# Designing a nanobody against ribosomal protein uL29

Target, bacterial large ribosomal subunit protein uL29: MKASEARNKTVDELREELLNLRREQFNLRMQQGTGQLAKPAQVKVARRAIARIKTVLNEMAKAGNKA

Starting nanobody (VHH): EVQLVESGGGLVQAGDSLRLSCTASGRTSSIFYTAWFRQAPGKEREFVSVIIPAVGVTDYADSVRGRFSISADSAKNTVYLQMNSLKPEDTAVYYCAVRPIGTGSFILLSGAYDHWGQGTQVTVSS

Backbone model:
């Protein structure tokens, strides 16, 4: 597999996972509104994962656009 | 399919360090997340750490943040968990697990992972 093909596959997978994480974040916020404190770790992990994946996608997009 | 082998467990004293390894074989191209979970006697399996090996994105349970570090060597299909400043409450069987993209439950939940190693025992004496 060529490096460009591996990079494109990784971008597609990160975009798909970002959608999944945003869906989960919405679900967690609905549960948090009911006073369920049993999930504070999941709220934090969802927030961090979304932010970090967005950052990676932005860095990969800049590298591809500027090359 | 995917097969996972953990190693590196053992008996250590409080304050010591250990490094666990999780080596994947088989259809490793399907792996998107690799995670460590642990299960202490009489307790439920709990999330420890996770990595996206392709890009090095990581996270940790609050109880281990700052003490444990997860990393990947993609050339060896191996994920490591460096455990520093070990405490007796870290005593558990440590499991690695993997999952592909886009399916199932949230990444903190053990049900989100479809392939598991057999586990490696870590015992921290006080």
């Amino acid at each position: 597999m060529k490096a460009s093909e591996a990079r494109n596959k990784t971008v597609d997978e990160l975009r798909e996972e970002l959608l999944n994480l945003r869906r989960e974040q919405f679900n967690l916020r609905m549960q948090q509104g009911t006073g369920q404190l049993a999930k504070p770790a999941q709220v934090k992990v969802a927030r961090r994962a979304i932010a970090r994946i967005k950052t990676v996608l932005n860095e990969m997009a800049k590298a591809g656009n500027k090359a | 399919e995917v097969q996972l082998v953990e190693s590196g467990g053992g008996l250590v004293q409080a304050g010591d360090s250990l490094r666990l390894s999780c080596t994947a074989s088989g259809r490793t191209s399907s792996i998107f997340y690799t995670a460590w979970f642990r299960q202490a006697p009489g307790k439920e399996r709990e999330f420890v750490s996770v990595i996206i090996p392709a890009v090095g994105v990581t996270d940790y349970a609050d109880s281990v943040r700052g003490r444990f570090s997860i990393s990947a060597d993609s050339a060896k299909n191996t994920v490591y968990l460096q455990m520093n400043s070990l405490k007796p409450e870290d005593t558990a069987v440590y499991y690695c697990a993997v999952r592909p993209i886009g399916t199932g439950s949230f990444i903190l939940l053990s049900g989100a992972y479809d392939h598991w190693g057999q586990g490696t025992q870590v015992t921290v004496s006080s």

The site is a helical surface of the target, with acidic residues (E13, E16, E17, E24), hydrophobic ones (L14, L21, V45, I53, V56) and basic ones (K44, R48, R52). Numbering is sequential along each chain, rather than by an antibody scheme, and all mutations are in the nanobody. Every structure and every effect on binding described here is computed, not measured.

## The three CDR loops

Round 1: What does F32N/I101H do, where F32 in CDR1 lies against target E13, L14 and E17, and I101 in CDR3 against target E13, E16 and E17?

Result: The pair is predicted to impair binding severely, and no reliable placement emerges. Making both residues polar may cost hydrophobic contact, though their effects cannot be separated.

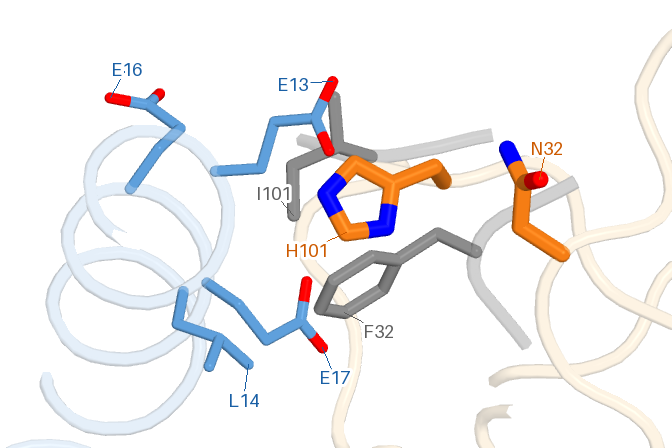
F32N/I101H near target E13, L14, E16 and E17, with old side chains gray, new ones orange and target residues blue. Throughout, dashed lines are the polar contacts of just the one model drawn; a bond that most other predictions lack is treated as absent in the text.

Round 2: I52 in CDR2 touches target I53, and L108 in CDR3 meets target A41, Q42 and V45. How does I52M/L108I fare?

Result: It is predicted to be damaging, leaving the binding mode uncertain. Both residues stay hydrophobic, so shape may matter at one or both positions.

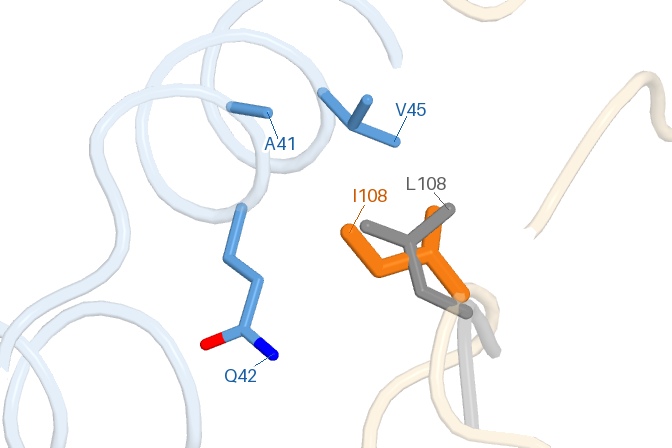
L108I beside target A41, Q42 and V45.

Round 3: What about F32W/L109M, which enlarges the ring over target E13, L14 and E17 and replaces a CDR3 leucine that only grazes target Q42?

Result: Predicted binding is greatly impaired, with no dependable pose. Tryptophan may be too bulky here, but L109M could also contribute.

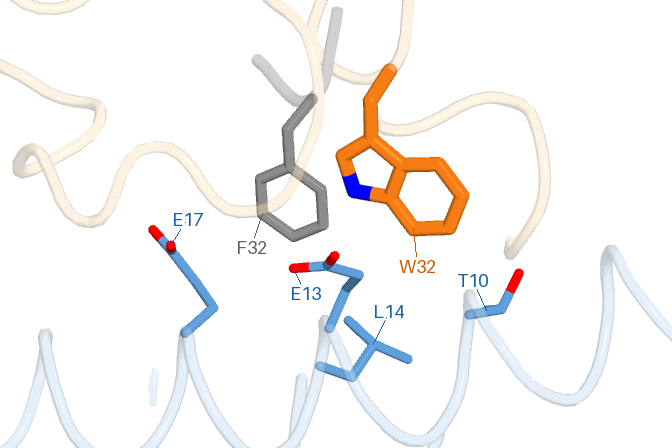
F32W among target T10, E13, L14 and E17.

Round 4: V57 in CDR2 rests against target R52, and I101 against target E13, E16 and E17. What follows from V57Q/I101K?

Result: The combination is predicted to be highly damaging, and the complex is poorly defined. Lysine might seem suited to glutamates, but any attraction fails to rescue this pair.

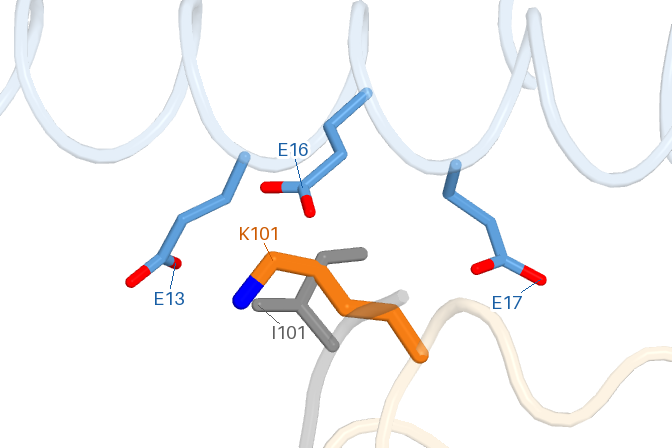
I101K facing target E13, E16 and E17.

## CDR3 near target E24 and Q42

Round 5: D59 in CDR2 forms salt bridges with target R48 and R52, while F106 contacts target L21, E24, Q42, V45 and A46. What does D59S/F106Y bring?

Result: A large predicted loss of binding, without a trustworthy pose. Serine cannot form salt bridges, a plausible cause, although tyrosine's added hydroxyl may also fit poorly.

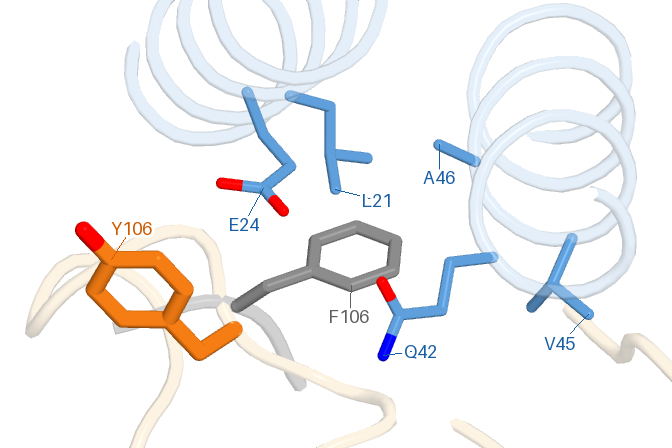
F106Y among target L21, E24, Q42, V45 and A46.

Round 6: What happens with F106S alone, which removes the ring from those same target residues?

Result: It is predicted to improve binding and becomes the best design so far. S106 hydrogen-bonds to target E24 and touches Q42. Elsewhere, binder G102 gains a backbone hydrogen bond to target E17 and binder L109 reaches target K39, while framework D62 loses its salt bridge with target K44. A small polar residue probably lets CDR3 settle more favorably.

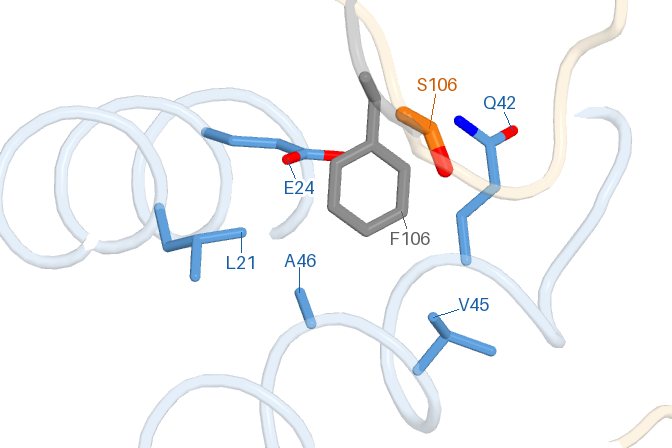
F106S with target L21, E24, Q42, V45 and A46.

Round 7: S105 brushes target E24, and S106 hydrogen-bonds to it. How does S105D/S106K compare?

Result: The pair is predicted to be very damaging, and its position on the target is unclear. Aspartate may repel target E24, and lysine may be too long to replace serine.

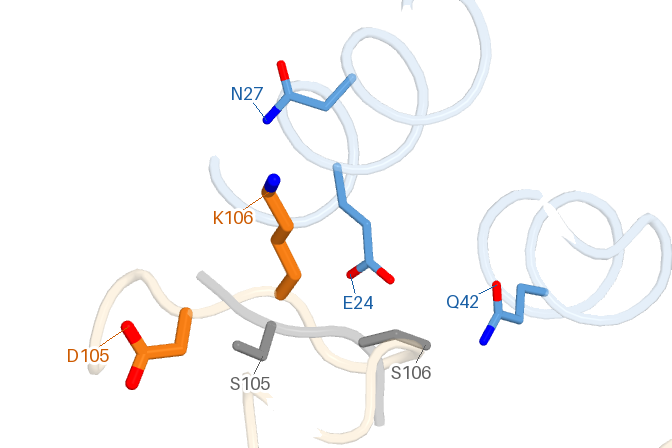
S105D/S106K near target E24, N27 and Q42.

Round 8: What does R99K/S106D do, given that R99 in CDR3 forms a salt bridge with target E17 and S106 bonds to target E24?

Result: It is predicted to impair binding. The nanobody adopts a different pose, with K99 just skimming target E24 and D106 against target K39. Losing arginine's geometry, or bringing an acid toward target E24, could explain the shift.

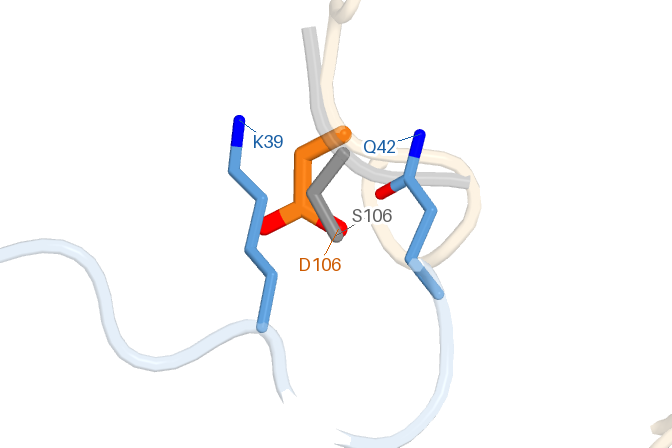
S106D near target K39 and Q42, with the earlier binder overlaid on the variant's pose.

## Around target E13 and E17

Round 9: T34 in CDR1 has no lasting target contact, whereas I101 lies along target E13, E16 and E17. What comes of T34V/I101A?

Result: The pair is predicted to be advantageous and joins F106S in the best design so far. V34 makes no persistent contact either, A101 touches only target E13, and binder L109 leaves target K39. Alanine may relieve crowding, or valine may support the loop internally; the contacts do not settle which.

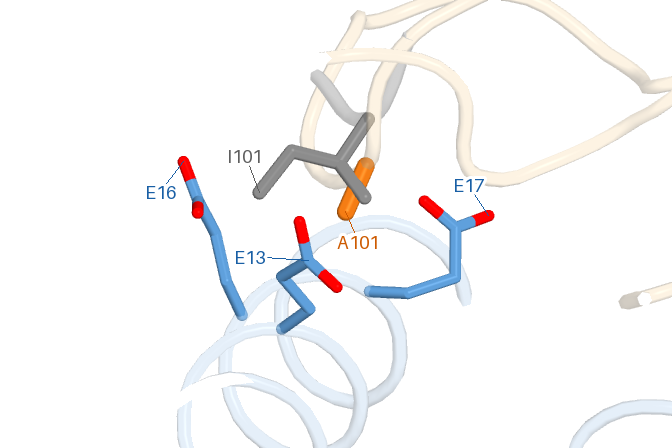
I101A beside target E13, E16 and E17.

Round 10: Y33 in CDR1 both lies against target E17 and hydrogen-bonds to it. What is the effect of Y33D?

Result: This mutation is predicted to be severely damaging, yielding no credible placement. It removes the ring and its hydroxyl, and likely puts a negative charge near the glutamate.

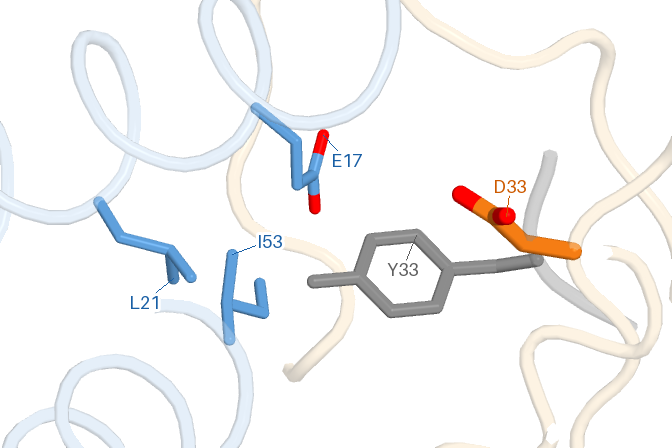
Y33D near target E17, L21 and I53.

Round 11: A101 touches target E13. How does A101Y perform?

Result: It is predicted to impair binding sharply. Y101 reaches target E13, E16 and E17, binder S106 adds a backbone hydrogen bond to target E24, and binder L109 meets target Q42. However, binder S29 loses a backbone hydrogen bond to target K9. The bulky ring may displace CDR1, suggesting that a small residue suits position 101 despite touching less.

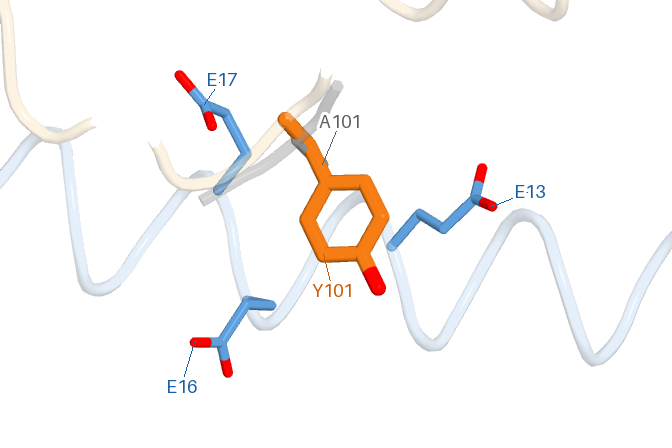
A101Y alongside target E13, E16 and E17.

Round 12: What about A101L/S105G, replacing the alanine at target E13 and the serine at the edge of target E24?

Result: Heavy damage to binding is predicted. L101 contacts target L14 and E17, while G105 remains marginal. Binder F32 loses its contacts with target E13, L14 and E17, and binder I31 moves against E13 and L14, with a backbone hydrogen bond to E13. Leucine appears to crowd out F32, though glycine's flexibility may contribute.

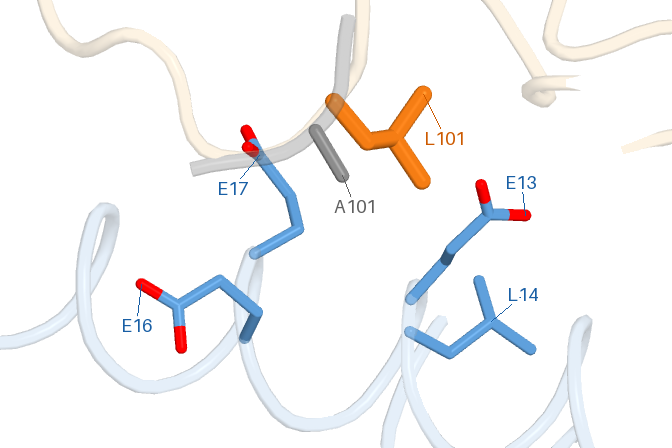
A101L among target E13, L14, E16 and E17.

## The hydrophobic strip and its polar borders

Round 13: I52 meets target I53, and L109 has only a glancing contact with target Q42. What does I52T/L109R do?

Result: The pair is predicted to be strongly damaging, with no well-supported pose. Threonine offers target I53 less hydrophobic surface, and arginine may be repelled by nearby target K39.

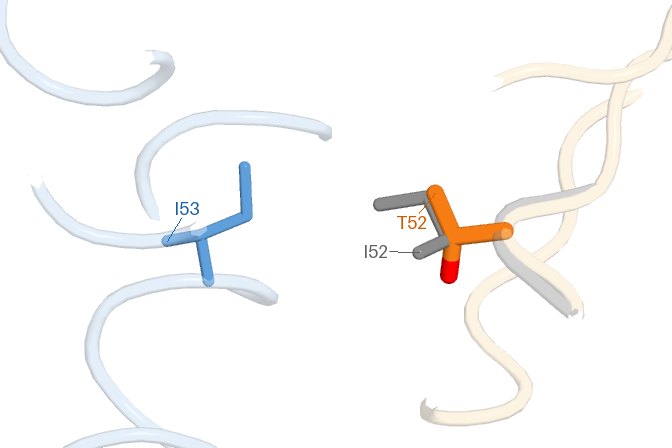
I52T beside target I53, with the variant overlaid on the earlier design's pose.

Round 14: How does Y33I fare in place of the tyrosine that covers and hydrogen-bonds to target E17?

Result: Predicted binding is markedly impaired. I33 still touches target E17 but cannot hydrogen-bond through its side chain. Binder D59 also loses its salt bridge with target R52, and binder S106 its contact with target Q42. Together with Y33D, this suggests that tyrosine's reach and hydroxyl help position the nanobody.

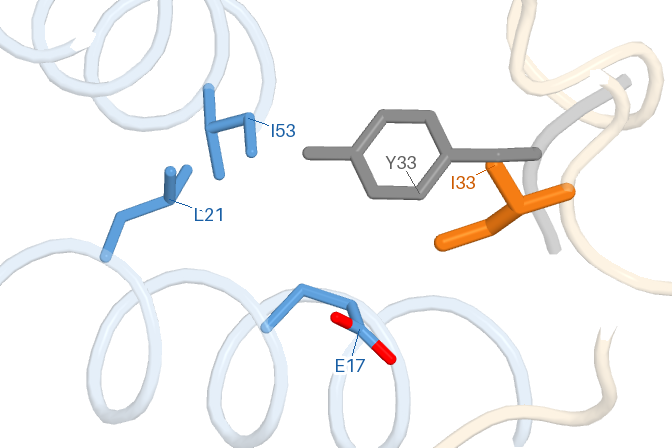
Y33I with target E17, L21 and I53.

Round 15: G102 makes a backbone hydrogen bond to target E17, and L109 sits at the fringe of target Q42. What follows from G102T/L109D?

Result: These mutations are predicted to be very damaging. T102 touches target E16 and loses the bond to E17, D109 finds no regular partner, and binder S106 leaves target Q42. Glycine may permit a backbone shape that threonine resists, although L109D could share responsibility.

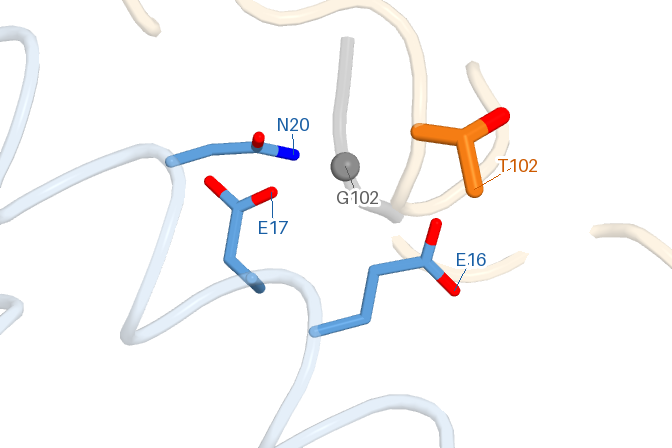
G102T near target E16, E17 and N20.

Round 16: A101 contacts target E13, and L108 covers target A41, Q42 and V45. What does A101Y/L108N give?

Result: It is predicted to impair binding greatly, and the placement is unresolved. A101Y already fares badly alone, so the cost of putting polar asparagine on this largely hydrophobic patch is unknown.

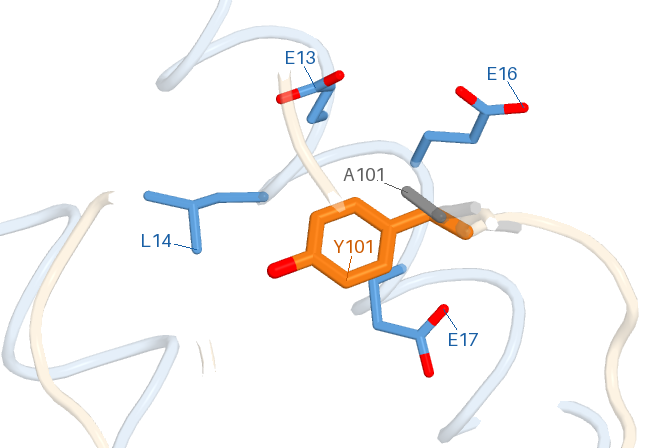
A101Y near target E13, L14, E16 and E17, with the variant overlaid on the earlier design's pose.

## What the target wants

The best design overall carries T34V/I101A/F106S. It is predicted to bind far better than the start, with a confidently modelled interface.

Final sequence: EVQLVESGGGLVQAGDSLRLSCTASGRTSSIFYVAWFRQAPGKEREFVSVIIPAVGVTDYADSVRGRFSISADSAKNTVYLQMNSLKPEDTAVYYCAVRPAGTGSSILLSGAYDHWGQGTQVTVSS

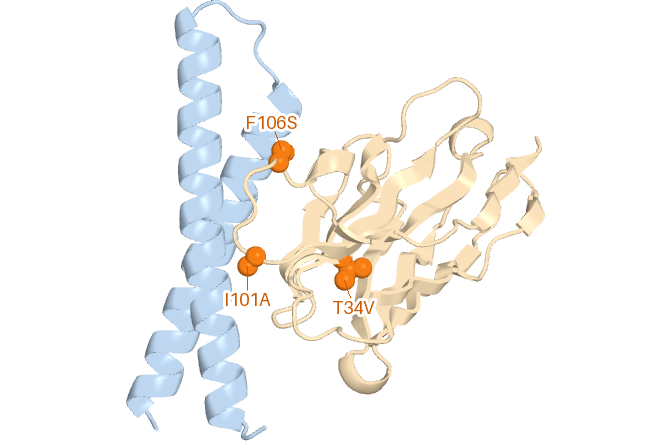
The final complex, with the target pale blue, the nanobody pale orange and the T34V/I101A/F106S side chains as orange spheres.

The predictions favor surrounding target E17 with polar partners: tyrosine at binder position 33, arginine at 99 and the backbone of glycine at 102. Binder D59 complements target R48 and R52, while backbone hydrogen bonds join binder S29, T58 and T103 to target K9, R52 and N20, respectively.

Hydrophobic contact comes from binder F32 and V55 at target L14, binder I52 at target I53, and binder I107 and L108 at target V45. Support for individual side chains here comes from modelled contacts or paired mutations, so it is less direct.

In CDR3, the predictions favor small residues: alanine at 101 and serine at 106, facing target E24. They argue against bulk at 101, replacing Y33, and probably placing acids near the target's glutamates. Extra contacts alone do not make a design better against this target.